# Designing a minibinder against a TetR/AcrR family regulator

The target is the fatty acid metabolism regulator protein of Thermosulfidibacter takaii, a TetR/AcrR family transcriptional regulator.

Target sequence: MPTTSISKTRRGDKRERILKAAEKVFASKGFYPARITDIAKEAGVAEGTIYIYFDSKEDLILSIFKDKFDEWMKVLKERLAACSSALEKLRTIIGTHFTTLYENPHLAQLIQIELRACSAFMRGGSAPEMRKYLRIIEEVLKEGKERGEFRSDFNEWLAARALLGIMDEMATVWVLKKRLSLPAIVDDVLEIFYKGIKGGV

Starting binder sequence: MTLEEFIERMKELFERFGLDYEEKEKKIEEAKKKGKSEQEILILLAKFLHMGIHEVEDPDHKYDLFTLLKAVIYKAMELHEQQ

Predicted starting complex, target first:
């Protein structure tokens, strides 16, 4: 067996344990009160081991986000490829967004609350991921216009940001208030958004 | 909103929600005395608002603090883009 392959797998296992522990600690304690020692304890590793993989708390929380975003983007793209219409693709975007957060409460807390408060986020650390997601929404909207599913006279750049804003607000309300079920409102959100772009009166 | 308007709004929410503001006020004034940029002070406000979200129990209070936090974040990002 190649030594490089075995070493990479073992290193990946520790890295994943640290990220999983950090996600839990950040979600439960908050980003700023959380300490590297709390994460080390939760992960079952020495504090020095964390610094082998990550430079700071900021690097940790951004790394969690980037890794989860990459995994989620692959799932989203696979689901979109299976859709037969732009409207179905919009439902899939909203559904995948809400279901992922609803099924992963620690991740939802991290994305909606903890990540945004860190200085690395405010300095644009998540901008490439946000750009990729908005581009996907824009492409779905353009597809719907080209196929005649949506009216042709709206701005895709604006509409994509409006949709993301609606989803983001509903996710925030769920995380902070726990008064609604994200999976249960997928069709309501779709209906509100679609009526603005479907065409006709 | 100006930096001073953000600071005043945060003070109002902290006082209304029973959160300790005195220590935060001292740190804000210390940052100003050290010549920290507007963006650096906004990042400090974001930290304090985030801590407040974890300290309050009422979901509506959490939401009000987050709404101000979001506005602070957008301003800080705007200033970063101007650099």
């Amino acid at each position: 067996m190649p030594t490089t392959s075995i070493s990479k797998t073992r290193r990946g296992d520790k890295r994943e344990r640290i990220l999983k522990a950090a996600e839990k600690v950040f979600a439960s304690k908050g980003f700023y009160p959380a300490r590297i020692t709390d994460i080390a304890k939760e992960a079952g590793v020495a504090e020095g081991t964390i610094y082998i993989y990550f430079d700071s708390k900021e690097d940790l929380i951004l790394s969690i986000f980037k890794d989860k975003f990459d995994e989620w983007m692959k799932v989203l793209k696979e689901r979109l490829a299976a859709c037969s219409s732009a409207l179905e693709k919009l439902r899939t975007i909203i559904g995948t967004h809400f279901t992922t957060l609803y099924e992963n409460p620690h991740l939802a807390q991290l994305i909606q609350i903890e990540l945004r408060a860190c200085s690395a986020f405010m300095r644009g650390g998540s901008a490439p991921e946000m750009r990729k997601y908005l581009r996907i929404i824009e492409e779905v909207l353009k597809e719907g216009k080209e196929r005649g599913e949506f009216r042709s006279d709206f701005n895709e750049w604006l509409a994509a940001r409006a949709l993301l804003g609606i989803m983001d607000e509903m996710a925030t309300v769920w995380v902070l208030k726990k008064r609604l079920s994200l999976p249960a409102i997928v069709d309501d959100v779709l209906e509100i958004f679609y009526k603005g772009i479907k065409g006709g009166v | 909103m100006t930096l001073e308007e953000f600071i005043e709004r945060m003070k109002e929410l902290f006082e209304r929600f029973g959160l300790d503001y005195e220590e935060k006020e001292k740190k804000i004034e210390e940052a100003k005395k050290k010549g920290k940029s507007e963006q650096e002070i906004l990042i400090l406000l974001a930290k304090f608002l985030h801590m407040g979200i974890h300290e309050v129990e009422d979901p509506d209070h959490k939401y009000d603090l987050f709404t101000l936090l979001k506005a602070v974040i957008y301003k800080a990002m705007e200033l970063h883009e101007q650099q």

Every structure and every effect on binding described here is computed rather than measured.

1. The K47N, H54Q, I73F variant is dropped, as it is predicted to bind far worse than the starting binder, our incumbent. In the incumbent, K47 rests on target Y32, H54 hydrogen bonds to target E114, and I73 nestles against target R116, F121 and M122. The variant cannot be placed reliably on the target, so we cannot tell which replacement does the damage.

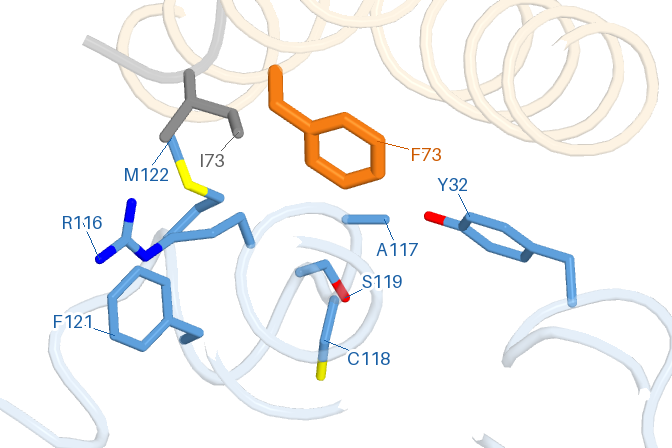
I73F near target R116, F121 and M122, with the old side chain gray, the new one orange and target residues blue. Dashes in these pictures mark polar contacts in a single prediction; some don't hold up in repeat predictions, and the text doesn't count them.

2. Together, F48D, H50S and Y63E leave the binder's predicted hold far looser than the incumbent's, with no trustworthy model of the complex. Binder H50 and Y63 originally hydrogen bond to target E114 and E169 respectively, while F48 has no steady contact. A glutamate facing target E169 could be repelled, but no replacement is tested alone here.

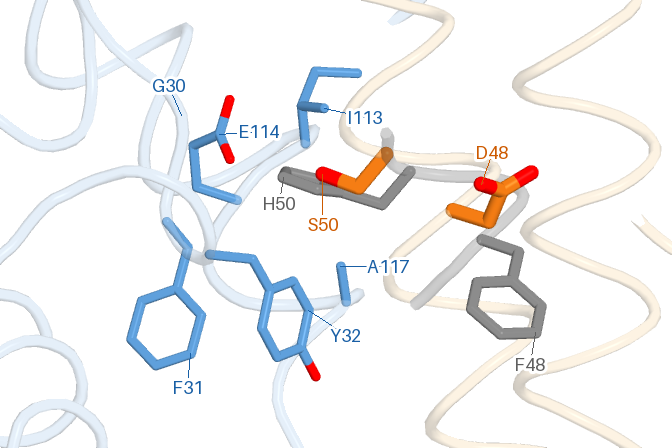
H50S and F48D, with target F31, Y32 and E114.

3. Once A46E, K47R and F66I are made, the modelled interaction is severely undermined, and no convincing binding position emerges. In the incumbent, A46 sits against target M122, and F66 lies on target I113, T172 and L176. A new charge or a lost ring could disturb these largely nonpolar contacts, though the effects cannot be separated.

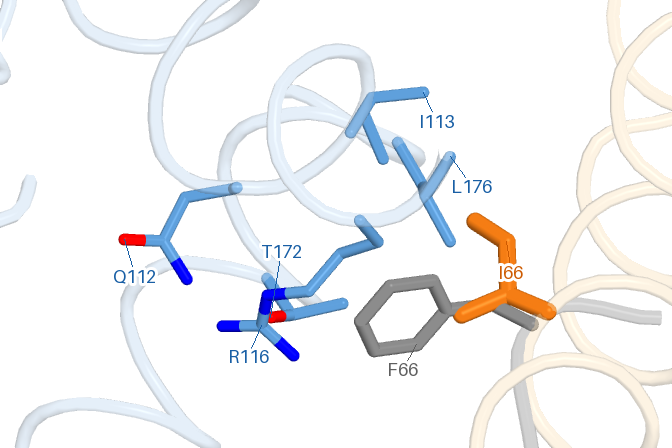
F66I beside target I113, T172 and L176.

4. With K62E, Y63K and H80Y, predicted binding comes out far weaker than for the incumbent. Beforehand, binder K62 only grazes target L176, Y63 lies against target E169 and K177, and H80 hydrogen bonds to the backbone of target R123. Losing Y63 is again a suspect, but there is no dependable structure to check it against.

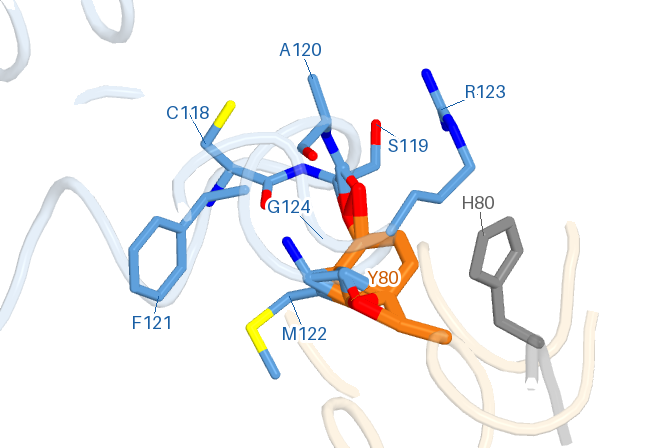
H80Y near target M122, R123 and G124.

5. The I43T variant brings no predicted gain or loss, so the incumbent stays. Isoleucine touches target S119 and M122, whereas the smaller threonine reaches only M122. The contact with target S119 appears dispensable in this setting.

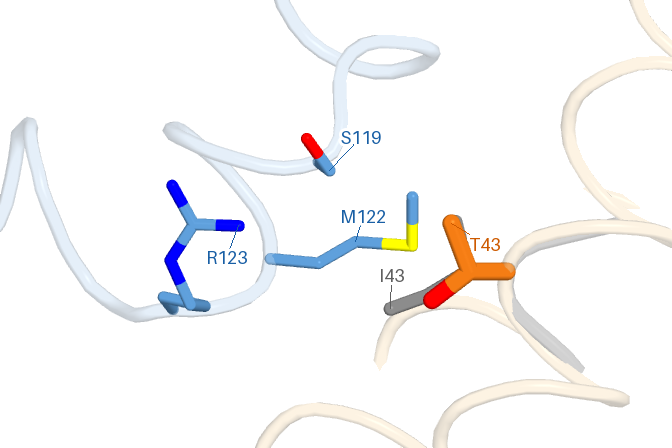
I43T with target S119, M122 and R123.

6. A46Y leaves the predicted grip on the target far looser than the incumbent's. Alanine's methyl group fits against target M122, and with tyrosine in its place the binder finds no reliable seat. Since this is the only replacement, the likely reading is that the site has no room for a large ring.

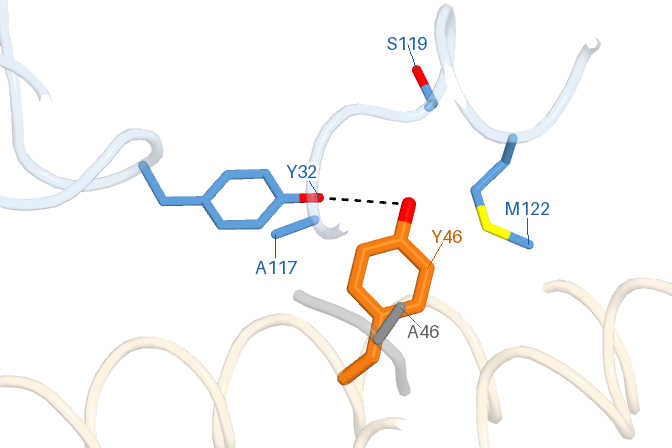
A46Y among target Y32, A117, S119 and M122.

7. Once P59T is made, the computed interaction is about the same as the incumbent's, and the replacement is not kept. Proline touches target K177, and threonine touches target L176 as well. An added contact does not necessarily make a better design.

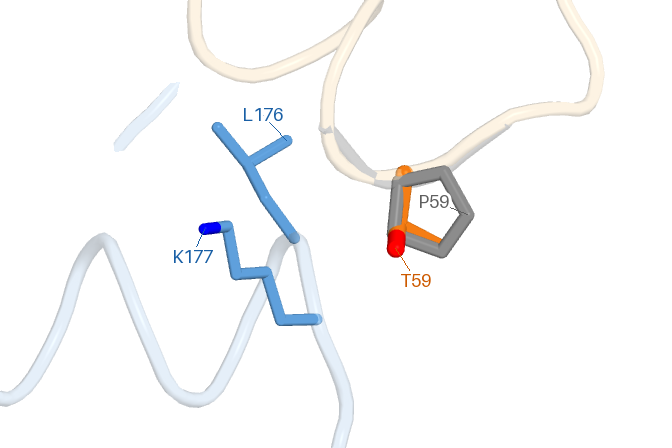
P59T next to target L176 and K177.

8. With H80Q, predicted binding comes out about equal to that of the incumbent, which stays. Glutamine still leans on target R123 but gives up histidine's hydrogen bond to that residue's backbone. The bond therefore seems to contribute little.

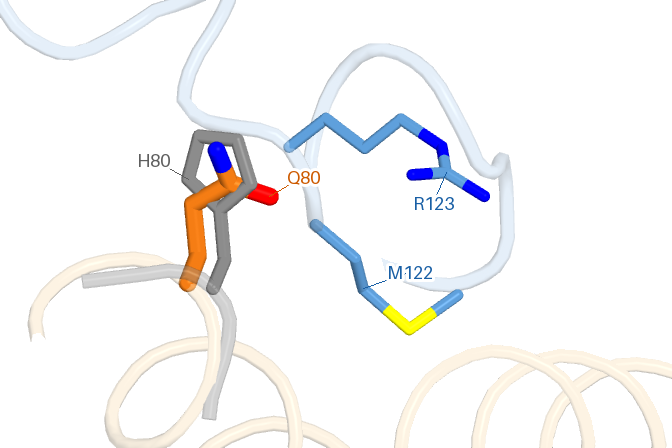
H80Q alongside target M122 and R123.

9. The G52A, F66Y, H80Q variant is expected to bind no better and no worse, and is set aside. Binder position 52 makes no lasting contact either way, and Q80 again rests on target R123. Y66 covers target I113, T172 and L176 just as phenylalanine does, suggesting that the added hydroxyl is tolerated.

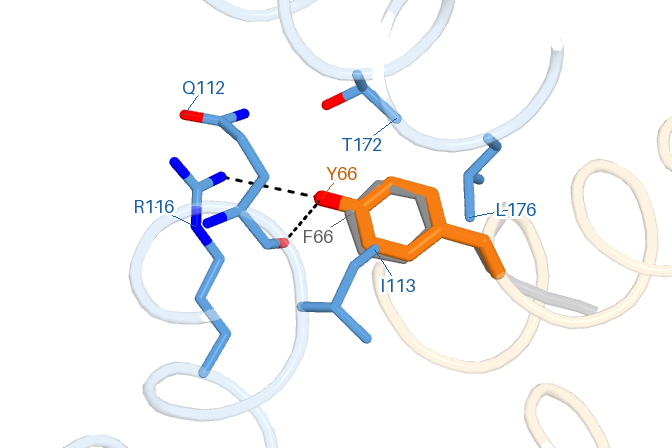
F66Y facing target I113, T172 and L176.

10. F66M leaves the modelled hold about as it was, and the incumbent keeps its phenylalanine. Methionine loses touch with target T172 but still meets target I113 and L176. A flexible nonpolar chain can apparently stand in for the ring on this greasy patch.

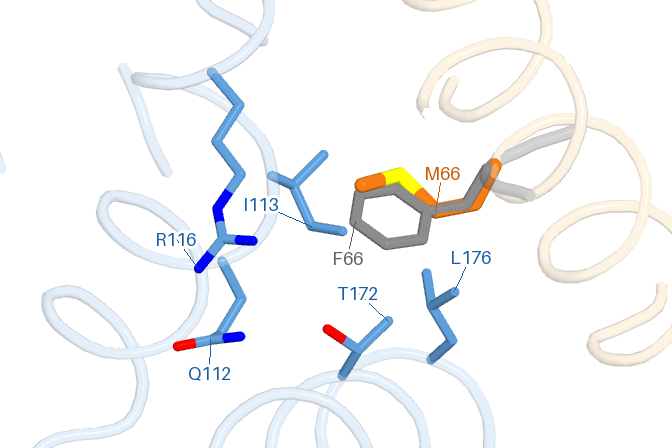
F66M with target I113, T172 and L176.

11. Once I43Y, I73M and H80Y are made, the predicted interaction is greatly strengthened, and this design becomes the incumbent. The partners are unchanged: Y43 meets target S119 and M122, M73 meets target R116, F121 and M122, and Y80 meets target R123, though without the backbone hydrogen bond. Elsewhere, binder F66 gains target Q112 and binder L69 gains target A117, while the salt bridge from binder K70 to target E169 disappears. The helices may be settling into a better fit, but no single replacement can take the credit.

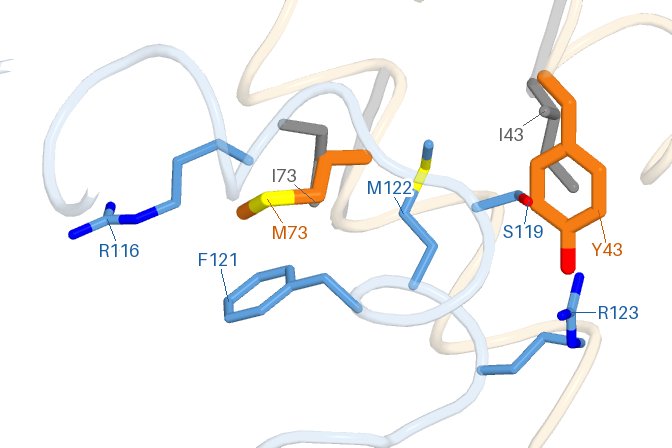
I73M and I43Y around target R116, S119, F121 and M122.

12. With Y43N, K47I and Y80S, computed binding comes out far weaker than for the new incumbent. I47 keeps the contact with target Y32, but N43 loses target S119, and S80 no longer reaches target R123. Because design 5 sheds the S119 contact without cost, the loss at position 80 is a plausible cause, although it is not isolated.

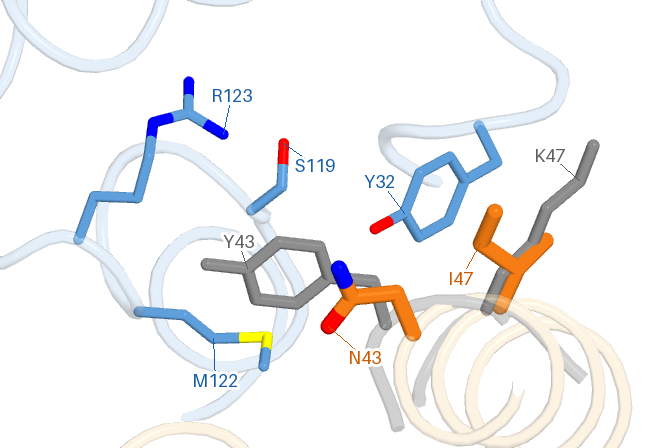
Y43N and K47I near target Y32, S119 and M122.

13. The A71D variant is a keeper: it is predicted to bind better and takes over as incumbent. Neither alanine nor aspartate makes steady contact with the target from this position, so the contacts do not explain the gain.

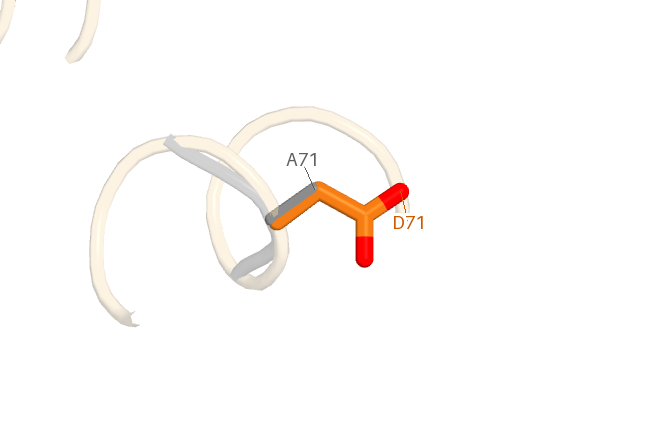
A71D, with no target residue close enough to be drawn.

14. Y43I, H50S and L69M leave the predicted hold much as it was, and none is carried forward. Binder H50 spreads over target G30, F31, Y32, E114 and A117, hydrogen bonding to E114 and the F31 backbone, whereas serine merely brushes Y32 and A117. I43 keeps the tyrosine's partners, M69 keeps target A117 but loses R116, and binder F66 loses target Q112 and R116. New contacts from binder M51 to target Y32 and from binder H54 to target E114 may compensate. For all its contacts, H50 is replaceable in this combination.

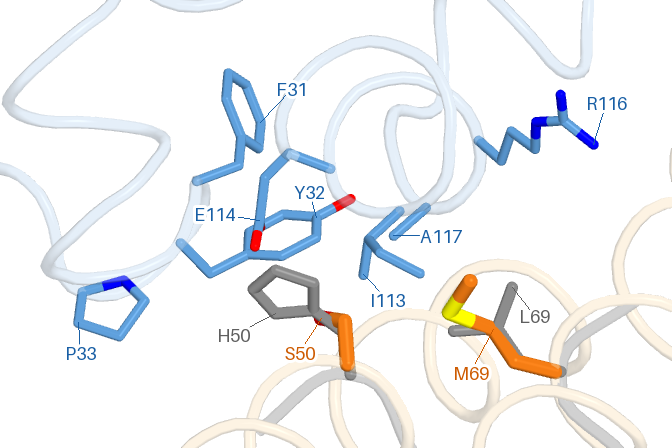
H50S and L69M with target F31, Y32, E114, R116 and A117.

15. Once Q39E, F66H and Y80H are made, the modelled interaction is undermined, and the incumbent stands. E39 forms a new salt bridge with target R123, which H80 also touches. However, the more polar H66 loses target Q112 and T172, binder Y43 leaves target M122, and binder M73 trades target R116 and F121 for S119. The lost packing seems to outweigh the new charge pair.

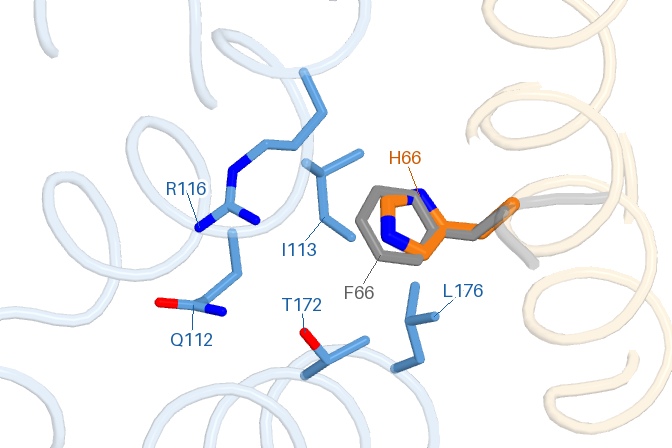
F66H among target Q112, I113, R116, T172 and L176.

16. With P59W, predicted binding comes out weaker than for the incumbent. Tryptophan touches target K177 as proline does, but that lysine loses both its salt bridge to binder D60 and its contact with binder Y63. Since threonine is tolerated here, the trouble is probably the bulky indole disturbing its neighbours.

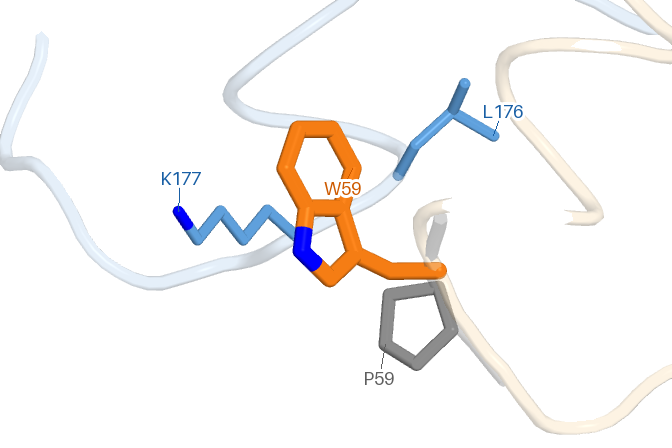
P59W beside target L176 and K177.

17. The L69V variant is dropped, with far worse predicted binding. Leucine spans target R116 and A117, while valine reaches only A117. The change spreads: binder Y43 loses target M122 and binder H50 loses target G30 and F31, although binder M51, I53 and M73 pick up contacts. M69 also loses target R116 in design 14 with no net penalty, so that contact alone is an unlikely explanation. Valine's short, beta-branched side chain, less suited to a helix, may instead alter how the binder sits.

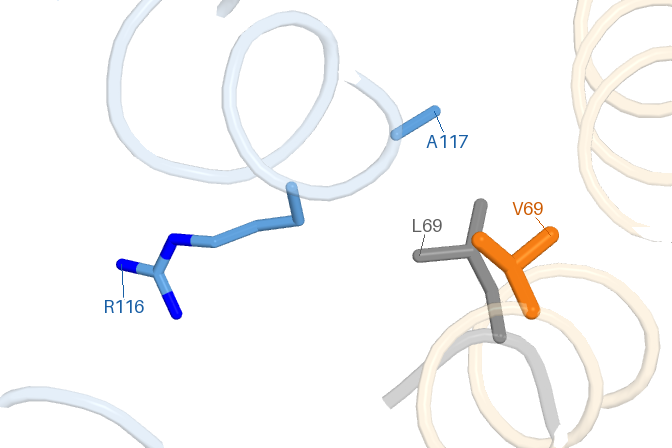
L69V against target R116 and A117.

The best design overall is design 13, which carries I43Y, A71D, I73M and H80Y and is predicted, with a confidently modelled interface, to bind far better than the starting binder.

Final binder sequence: MTLEEFIERMKELFERFGLDYEEKEKKIEEAKKKGKSEQEILYLLAKFLHMGIHEVEDPDHKYDLFTLLKDVMYKAMELYEQQ

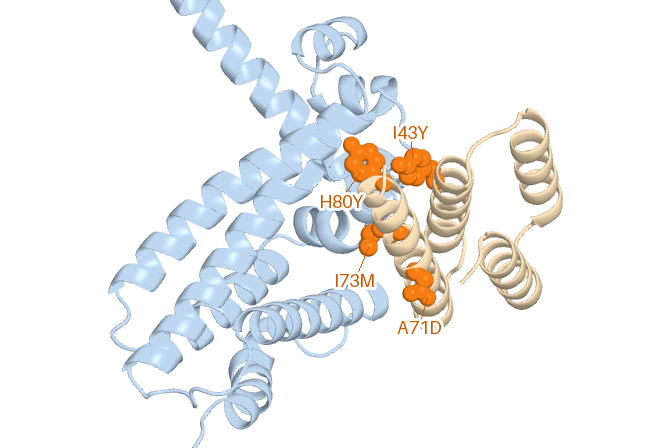
The final complex, with the target pale blue, the binder pale orange and the side chains that differ from the start as orange spheres.

The predictions favor a binder whose helices pack closely over the target stretch from R116 to R123. Binder Y43, A46, M73, A76 and M77 surround target M122, L69 covers target R116 and A117, and Y80 lies against target R123. The large gain comes from tyrosines at 43 and 80 together with methionine at 73, although isoleucine can serve at 43. Position 46 appears to need a small side chain, 69 a long nonpolar one, and 80 enough length to reach the target. Aspartate at 71 helps for reasons the contacts do not reveal.

Toward target I113 and L176, the models favor a sizeable, mostly nonpolar residue at binder position 66, whether phenylalanine, tyrosine or methionine. Polar contacts complete the interface: binder H50 and H54 with target E114, binder Y63 with target E169, and binder D60 with target K177. None of these polar residues is tested alone, and H50 can be exchanged in at least one combination.

The clearest things to avoid are large rings at binder positions 46 and 59 and valine at 69. Charged residues at 63 are also suspect, though they appear only alongside other replacements. In these predictions, preserving the overall fit seems to matter more than adding a contact or a salt bridge.